# Editing a minibinder against myoglobin

Myoglobin is the oxygen-storing protein of muscle. The site here is mostly helical, with hydrophobic side chains among polar and charged ones.

Target sequence: MGLSDQEWQQVLTIWGKVESDIAGHGHAILMRLFQDHPETLDRFEKFKGLTTPEQMKASEELKKHGVTVLTQLGKILKQKGKHEAELKPLAQTHATKHKIPVKYLEFISEVIIKVIAEKHSADFGADSQAAMKKALELFRNDMASKYKEFGFQG

Starting binder, 87 residues: MSEYSRENRDQLFDQVDELSDNADEVKAALDEAFDLADDIERNGEGTLQDVAEAFERAADVAEGDAVPMLIAMNAYLVLTYLARLRQ

Backbone model:
Amino acid sequence: MGLSDQEWQQVLTIWGKVESDIAGHGHAILMRLFQDHPETLDRFEKFKGLTTPEQMKASEELKKHGVTVLTQLGKILKQKGKHEAELKPLAQTHATKHKIPVKYLEFISEVIIKVIAEKHSADFGADSQAAMKKALELFRNDMASKYKEFGFQG
Amino acid sequence: MSEYSRENRDQLFDQVDELSDNADEVKAALDEAFDLADDIERNGEGTLQDVAEAFERAADVAEGDAVPMLIAMNAYLVLTYLARLRQ
């Protein structure tokens, strides 16, 4: 179940605005993630000491991490869901026991929409927010499917 | 290795260094995965399944939740790229 061409266009249009300052958006997203879901901070060894907003704002390492996450996500979104059929035969086997918490993926998706809506309120209306939510859910579901196929516990 | 793959690798390695206590072990496992990907890209040798399994092994040695997630996102990008080249 994918997005329509119009929905993908809405996603990529707002993502273009994110790309005008990817470091600023990524930084804000990670700060908001740690504020809204402080339990996630425990999973980031290097960032555990950032206990105040001032420390988070000053952290160049957090900003760099945000750039990496959003750069990877942008590349995924630009595939527009086309890769699933191509990877299906390749994702059949394996038995890893390690976890990527499903809640972390859900939390960051929620926060991404909140932060973009705050920064681009005039350009990120209800239809665009719904389209982005669908795109992030598609990615999350595809990752969860790969978890099961690769033996990850989600 | 293409500039796309090298850029992705460098970004991932930087994050592993920043987020992981066992970064050297994780990067060694990732080196294997990227070497296999490079063999497919440059020589047509190997399988996408071998590459996927190598990324899984790297995720197995990684600590926490963020590093395995970054590895899985990177594996997704690499495998998608390689699958497209084979078309």
């Amino acid at each position: 179940m994918g997005l329509s061409d119009q929905e993908w266009q809405q996603v990529l249009t707002i993502w273009g605005k994110v790309e005008s300052d990817i470091a600023g958006h990524g930084h804000a997203i990670l700060m908001r993630l740690f504020q809204d879901h402080p339990e996630t901070l425990d999973r980031f060894e290097k960032f555990k000491g950032l206990t105040t907003p001032e420390q988070m704002k000053a952290s160049e390492e957090l900003k760099k991490h945000g750039v990496t996450v959003l750069t990877q996500l942008g590349k995924i979104l630009k595939q527009k869901g086309k890769h699933e059929a191509e990877l299906k035969p390749l994702a059949q086997t394996h038995a890893t026991k390690h976890k990527i918490p499903v809640k972390y993926l859900e939390f960051i998706s929620e926060v991404i929409i909140k932060v973009i809506a705050e920064k681009h309120s005039a350009d990120f209306g209800a239809d665009s927010q719904a389209a982005m939510k669908k795109a992030l859910e598609l990615f999350r579901n595809d990752m969860a499917s790969k978890y099961k196929e690769f033996g990850f516990q989600g | 290795m293409s500039e796309y793959s090298r850029e992705n690798r460098d970004q991932l390695f930087d994050q592993v260094d920043e987020l992981s206590d066992n970064a050297d072990e994780v990067k060694a496992a990732l080196d294997e995965a990227f070497d296999l990907a490079d063999d497919i890209e440059r020589n047509g040798e190997g399988t996408l399944q071998d590459v996927a399994e190598a990324f899984e092994r790297a995720a197995d040695v990684a600590e926490g939740d963020a590093v395995p997630m970054l590895i899985a996102m990177n594996a997704y990008l690499v495998l998608t790229y390689l699958a497209r080249l084979r078309q």

All structures and binding outcomes here are computed, not measured. Edits always name binder residues.

## 1. What does V61→L + D65→I do?

V61, in helix 3, has no steady target contact, while loop residue D65 forms a salt bridge with myoglobin's R43. Predicted affinity falls sharply, and the mutant cannot be placed reliably. Losing the charge pair is a plausible cause, though the edits are not separated.

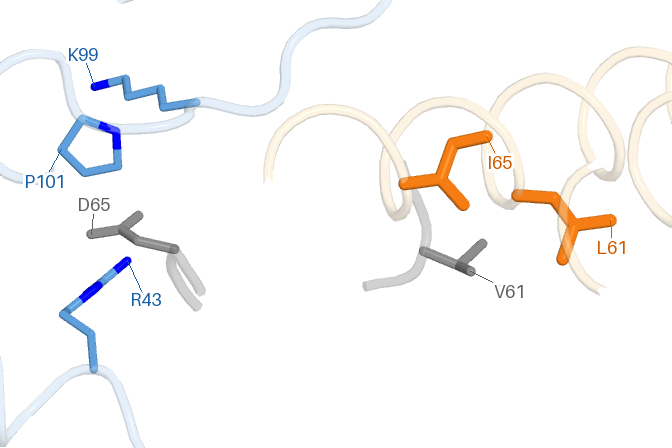
D65→I + V61→L laid onto the earlier pose near myoglobin's R43, K99 and P101, with old side chains gray, new ones orange and target residues blue. Only one of the repeated predictions is pictured each time, with dashes for its possible hydrogen bonds; the text follows the consensus of the predictions, so the two can differ.

## 2. How does D14→E + E18→D + L70→I fare?

In helix 1, D14 grazes the target's K64 and E18 forms a salt bridge with it. L70, in helix 4, rests against myoglobin's H65 and V69. The mutant comes out far behind in the prediction, with no dependable pose. Each edit keeps its chemical class, so reach or shape probably matters somewhere among them.

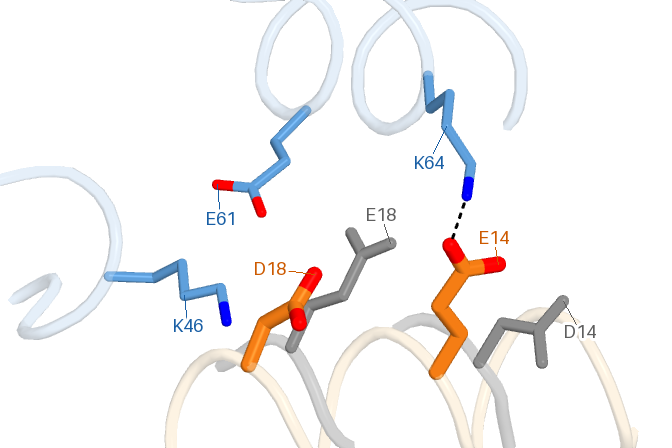
E18→D + D14→E beside myoglobin's K46, E61 and K64.

## 3. What follows from L48→S + A66→Y + Y76→L?

L48, in helix 3, touches the target's L90. In helix 4, A66 meets myoglobin's F44, and Y76 lies against its I76 and L87 while hydrogen-bonding to its H83 and D142. Predicted affinity falls, and the binding geometry becomes uncertain. Lost packing, lost hydrogen bonds or crowding at position 66 could each contribute.

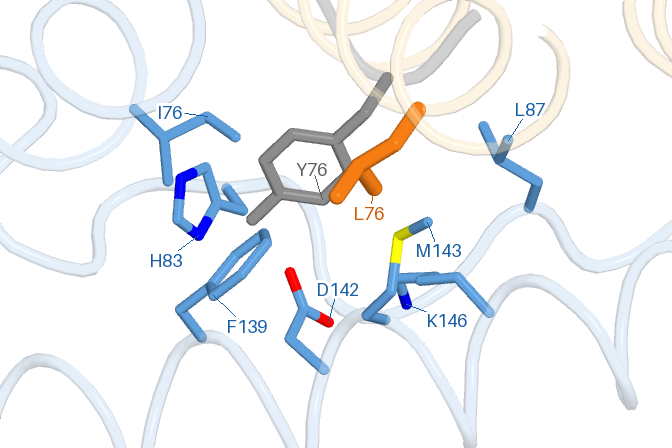
Y76→L among myoglobin's I76, H83, L87 and D142.

## 4. What happens with D65→M + P68→V?

D65 pairs with the target's R43, and P68, in helix 4, brushes its I100. Predicted affinity falls steeply, and no trustworthy pose emerges. As in the first mutant, a hydrophobic residue replaces the aspartate, although removing proline may also alter the backbone.

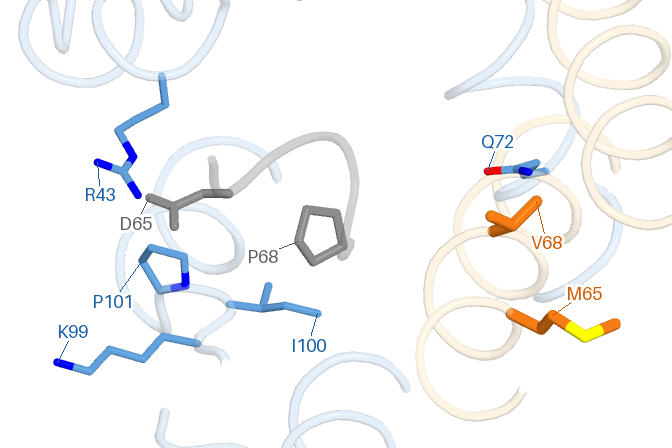
D65→M + P68→V laid onto the earlier pose near myoglobin's R43, I100 and P101.

## 5. What does M73→Q do?

M73, in helix 4, nestles against myoglobin's Q72, L73 and F139. This mutant comes out behind in the prediction and lacks a reliable pose. Glutamine is similar in size, but its polar amide probably suits this largely oily patch poorly.

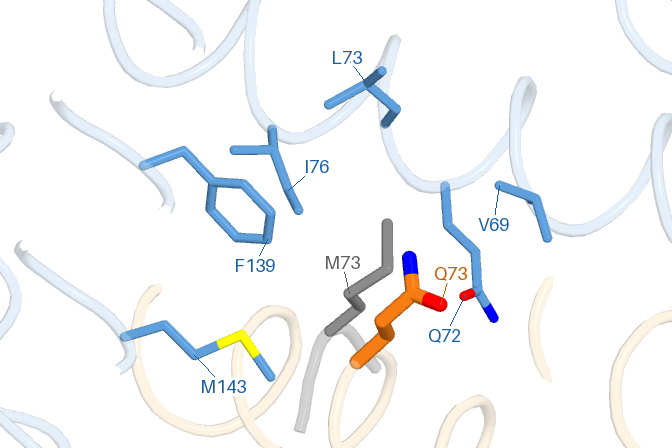
M73→Q among myoglobin's V69, Q72, L73 and F139.

## 6. How does D65→Y fare?

This time the partner of the target's R43 is replaced alone. Predicted affinity falls a long way, and the binder's placement is unclear. Isoleucine, methionine and tyrosine all lack aspartate's negative charge, which suggests that the salt bridge helps anchor the loop.

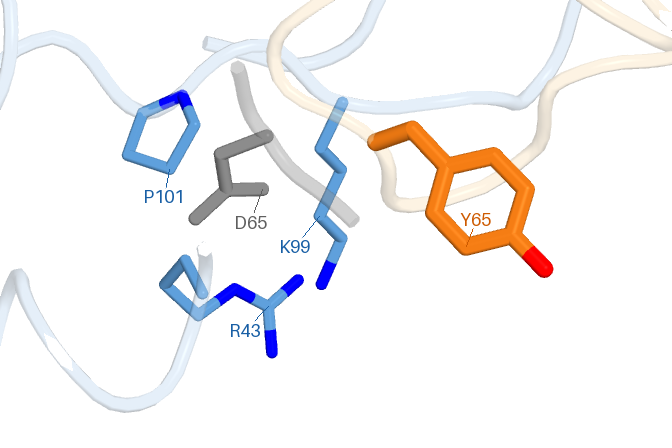
D65→Y laid onto the earlier pose near myoglobin's R43, K99 and P101.

## 7. What comes of A72→E?

A72, in helix 4, only just reaches myoglobin's I100 and M143. Predicted affinity rises, and the mutant replaces the starting binder as the current lead. The glutamate lies against the target's H98 and I100, so its extra reach probably helps. Elsewhere, binder N74 gains a hydrogen bond to target Q72, while binder Y76 loses contact with target H83.

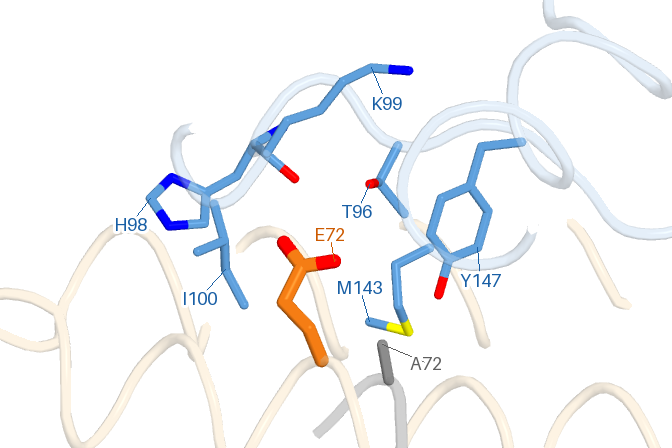
A72→E near myoglobin's H98, I100 and M143.

## 8. What does Q49→E + M69→F change?

Q49, in helix 3, touches the target's F152, and M69, in helix 4, meets its V69 and I100. The mutant comes out ahead in the prediction, and both edits are kept. E49 has no steady contact here, whereas F69 retains both neighbors and adds myoglobin's Y104, L105, F139 and M143. The ring may fill this hydrophobic pocket better, but neither edit is tested alone.

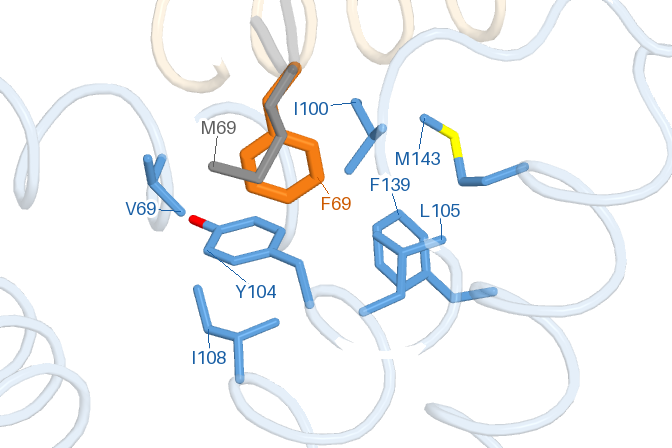
M69→F among myoglobin's V69, I100, Y104, L105, F139 and M143.

## 9. What happens with E18→A + S20→T + A66→D?

E18 pairs with the target's K64 but sits near its like-charged E61. Loop residue S20 grazes myoglobin's K46, and A66 rests on its F44. Predicted affinity rises, so all three edits join the current lead. D66 touches both F44 and H65 of the target, T20 changes little, and A18 gives up the salt bridge along with the like-charge contact. Relieved repulsion or added packing could explain the gain.

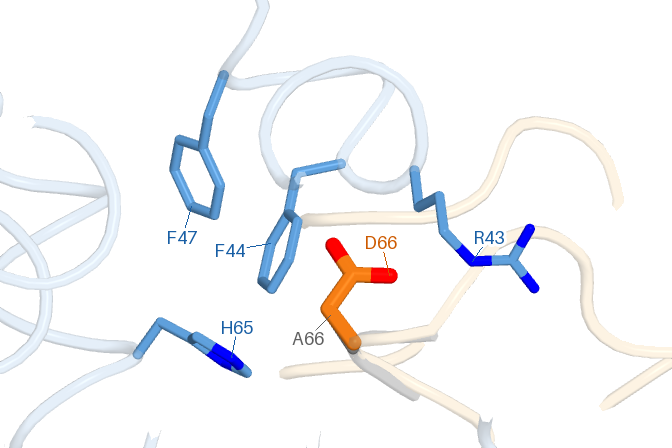
A66→D beside myoglobin's R43, F44, F47 and H65.

## 10. How does N74→E + R84→S compare?

N74 and R84, both in helix 4, lightly touch the target's Q72 and Q79, respectively. The prediction puts this mutant far behind the current lead. Yet E74 hydrogen-bonds to myoglobin's Q72 and S84 meets its H83, so the new contacts do not explain the loss. The shift toward negative charge may play a part.

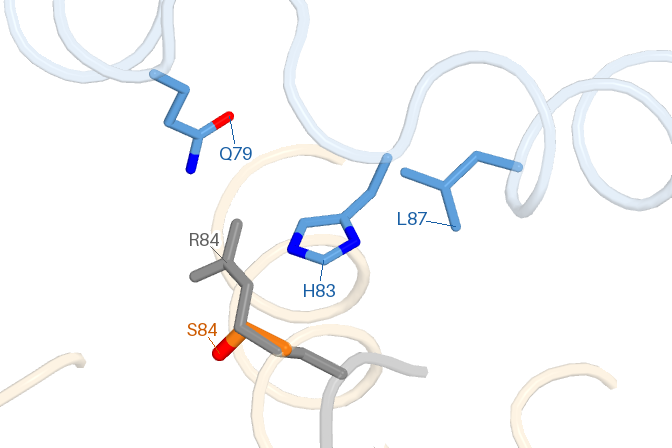
R84→S near myoglobin's Q79, H83 and L87.

## 11. What about A59→D + R84→E?

A59, in helix 3, has no steady partner, and R84 skims the target's Q79. Predicted affinity falls heavily. D59 brushes myoglobin's K99 and E84 forms a salt bridge with its K82, while binder E56 and D65 lose some packing. Added negative charge is again a suspect, but the contacts give no clear answer.

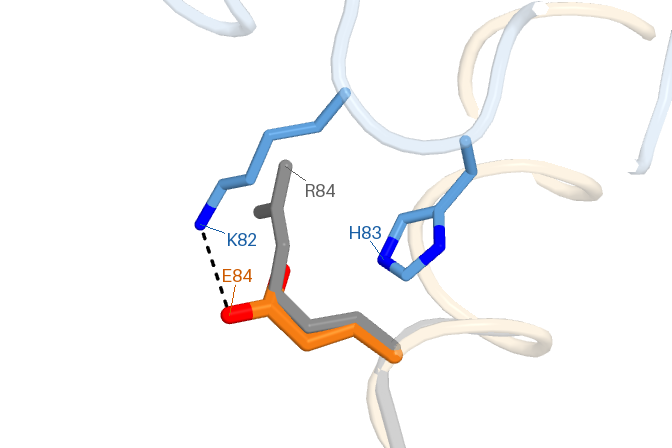
R84→E near myoglobin's K82 and H83, with the old binder laid onto the new pose.

## 12. What does E56→D do?

E56, in helix 3, lies against the target's T96 and K97 and hydrogen-bonds to the latter's backbone. The mutant comes out ahead in the prediction and becomes the current lead. The shorter D56 only grazes myoglobin's K97 and K146, which does not explain the gain. Helix 4 may settle better, since binder M73 and R84 now meet target L73 and H83, respectively.

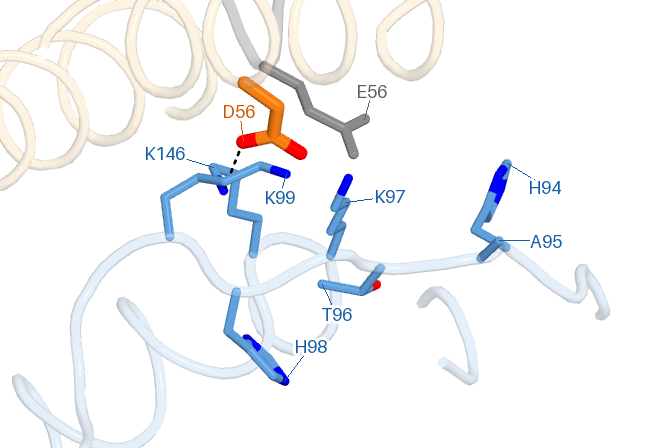
E56→D beside myoglobin's T96, K97 and K146.

## 13. What follows from E7→K + L19→F + D56→Y?

In helix 1, E7 makes no steady contact, while L19 sits against myoglobin's K46, F47 and H65. D56 skims the target's K97 and K146. Predicted affinity falls sharply, leaving no credible pose. Either new ring might crowd the interface, and the charge reversal cannot be ruled out.

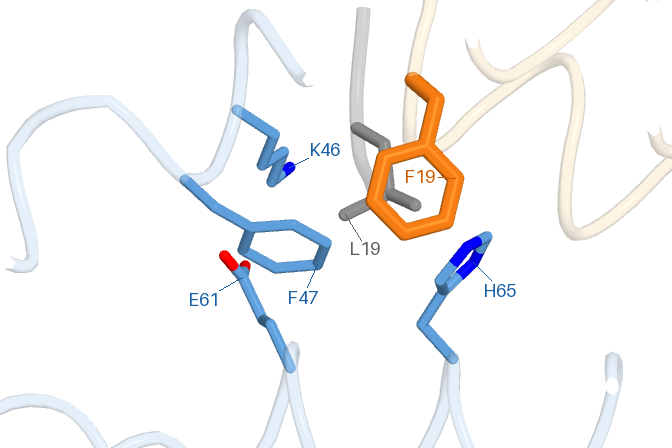
L19→F among myoglobin's K46, F47, E61 and H65.

## 14. How does G64→Y fare?

Loop residue G64 makes only glancing contact with the target's R43. This mutant comes out far behind in the prediction. The tyrosine reaches myoglobin's E45, but binder D65 loses contact with target P101, and binder Q11 loses its hydrogen bond to target Q72. Glycine may permit a loop shape that tyrosine disfavors.

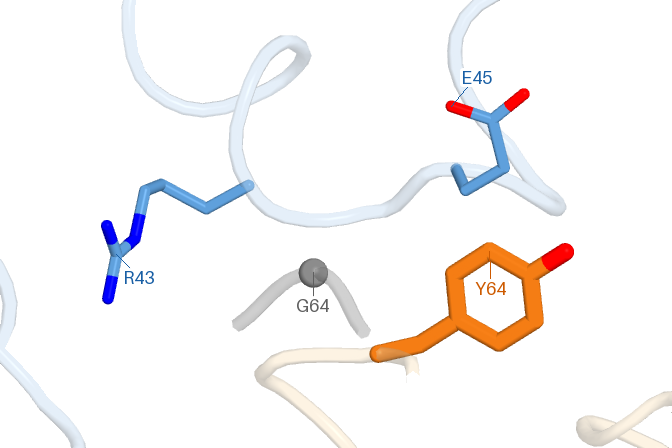
G64→Y beside myoglobin's R43 and E45.

## 15. What comes of L77→F + Y81→F + R84→M?

In helix 4, L77 rests on the target's K75 and I76, Y81 has no steady contact, and R84 hydrogen-bonds to myoglobin's H83. Predicted affinity falls far below that of the current lead. F77 trades target I76 for Q79, which M84 also meets and F81 grazes. Displaced packing or the lost hydrogen bond may be responsible.

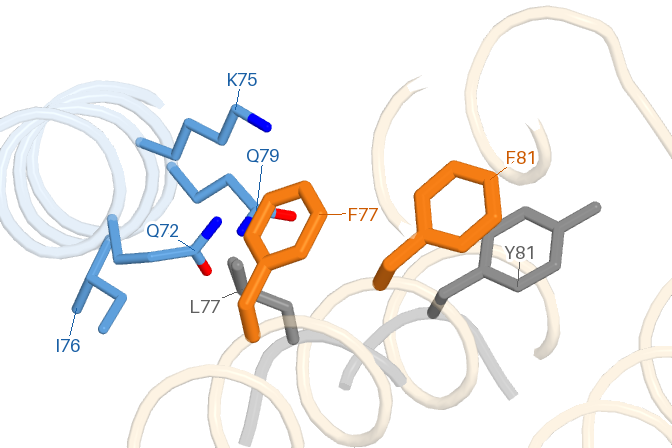
L77→F + Y81→F near myoglobin's K75, I76 and Q79.

## Which design leads overall?

Mutant 12 comes out far ahead of the starting binder in the prediction, with a confidently modelled interface. It carries E18→A + S20→T + Q49→E + E56→D + A66→D + M69→F + A72→E.

Final sequence: MSEYSRENRDQLFDQVDALTDNADEVKAALDEAFDLADDIERNGEGTLEDVAEAFDRAADVAEGDDVPFLIEMNAYLVLTYLARLRQ

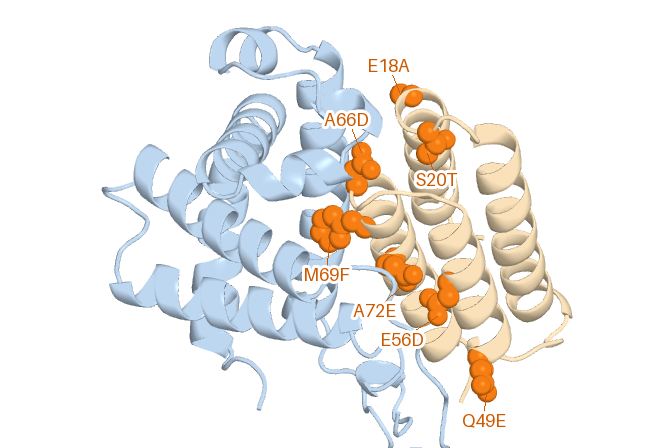
The final complex, with myoglobin pale blue, the binder pale orange and side chains that differ from the start as orange spheres.

## What does myoglobin want from a binder?

The predictions favor a hydrophobic face on helix 4. Binder F69 sits against the target's I100, Y104, L105 and F139, while binder L70, M73, Y76 and L77 cover the target helix from H65 to I76. From helix 1, L19 adds packing against myoglobin's F47.

Around this core, they favor well-placed polar groups. Binder D65 pairs with target R43, and binder E72 with target K146. The binder's N8, Q11, Q15 and R84 hydrogen-bond to myoglobin's K75, Q72, H65 and H83, respectively. At binder position 56, aspartate is preferred to glutamate.

Single edits argue against tyrosine at binder position 64, losing the acid at 65, or a polar amide at 73. Every mutant replacing R84 also loses predicted affinity, though always alongside other edits. A new salt bridge or hydrogen bond does not by itself ensure a better prediction.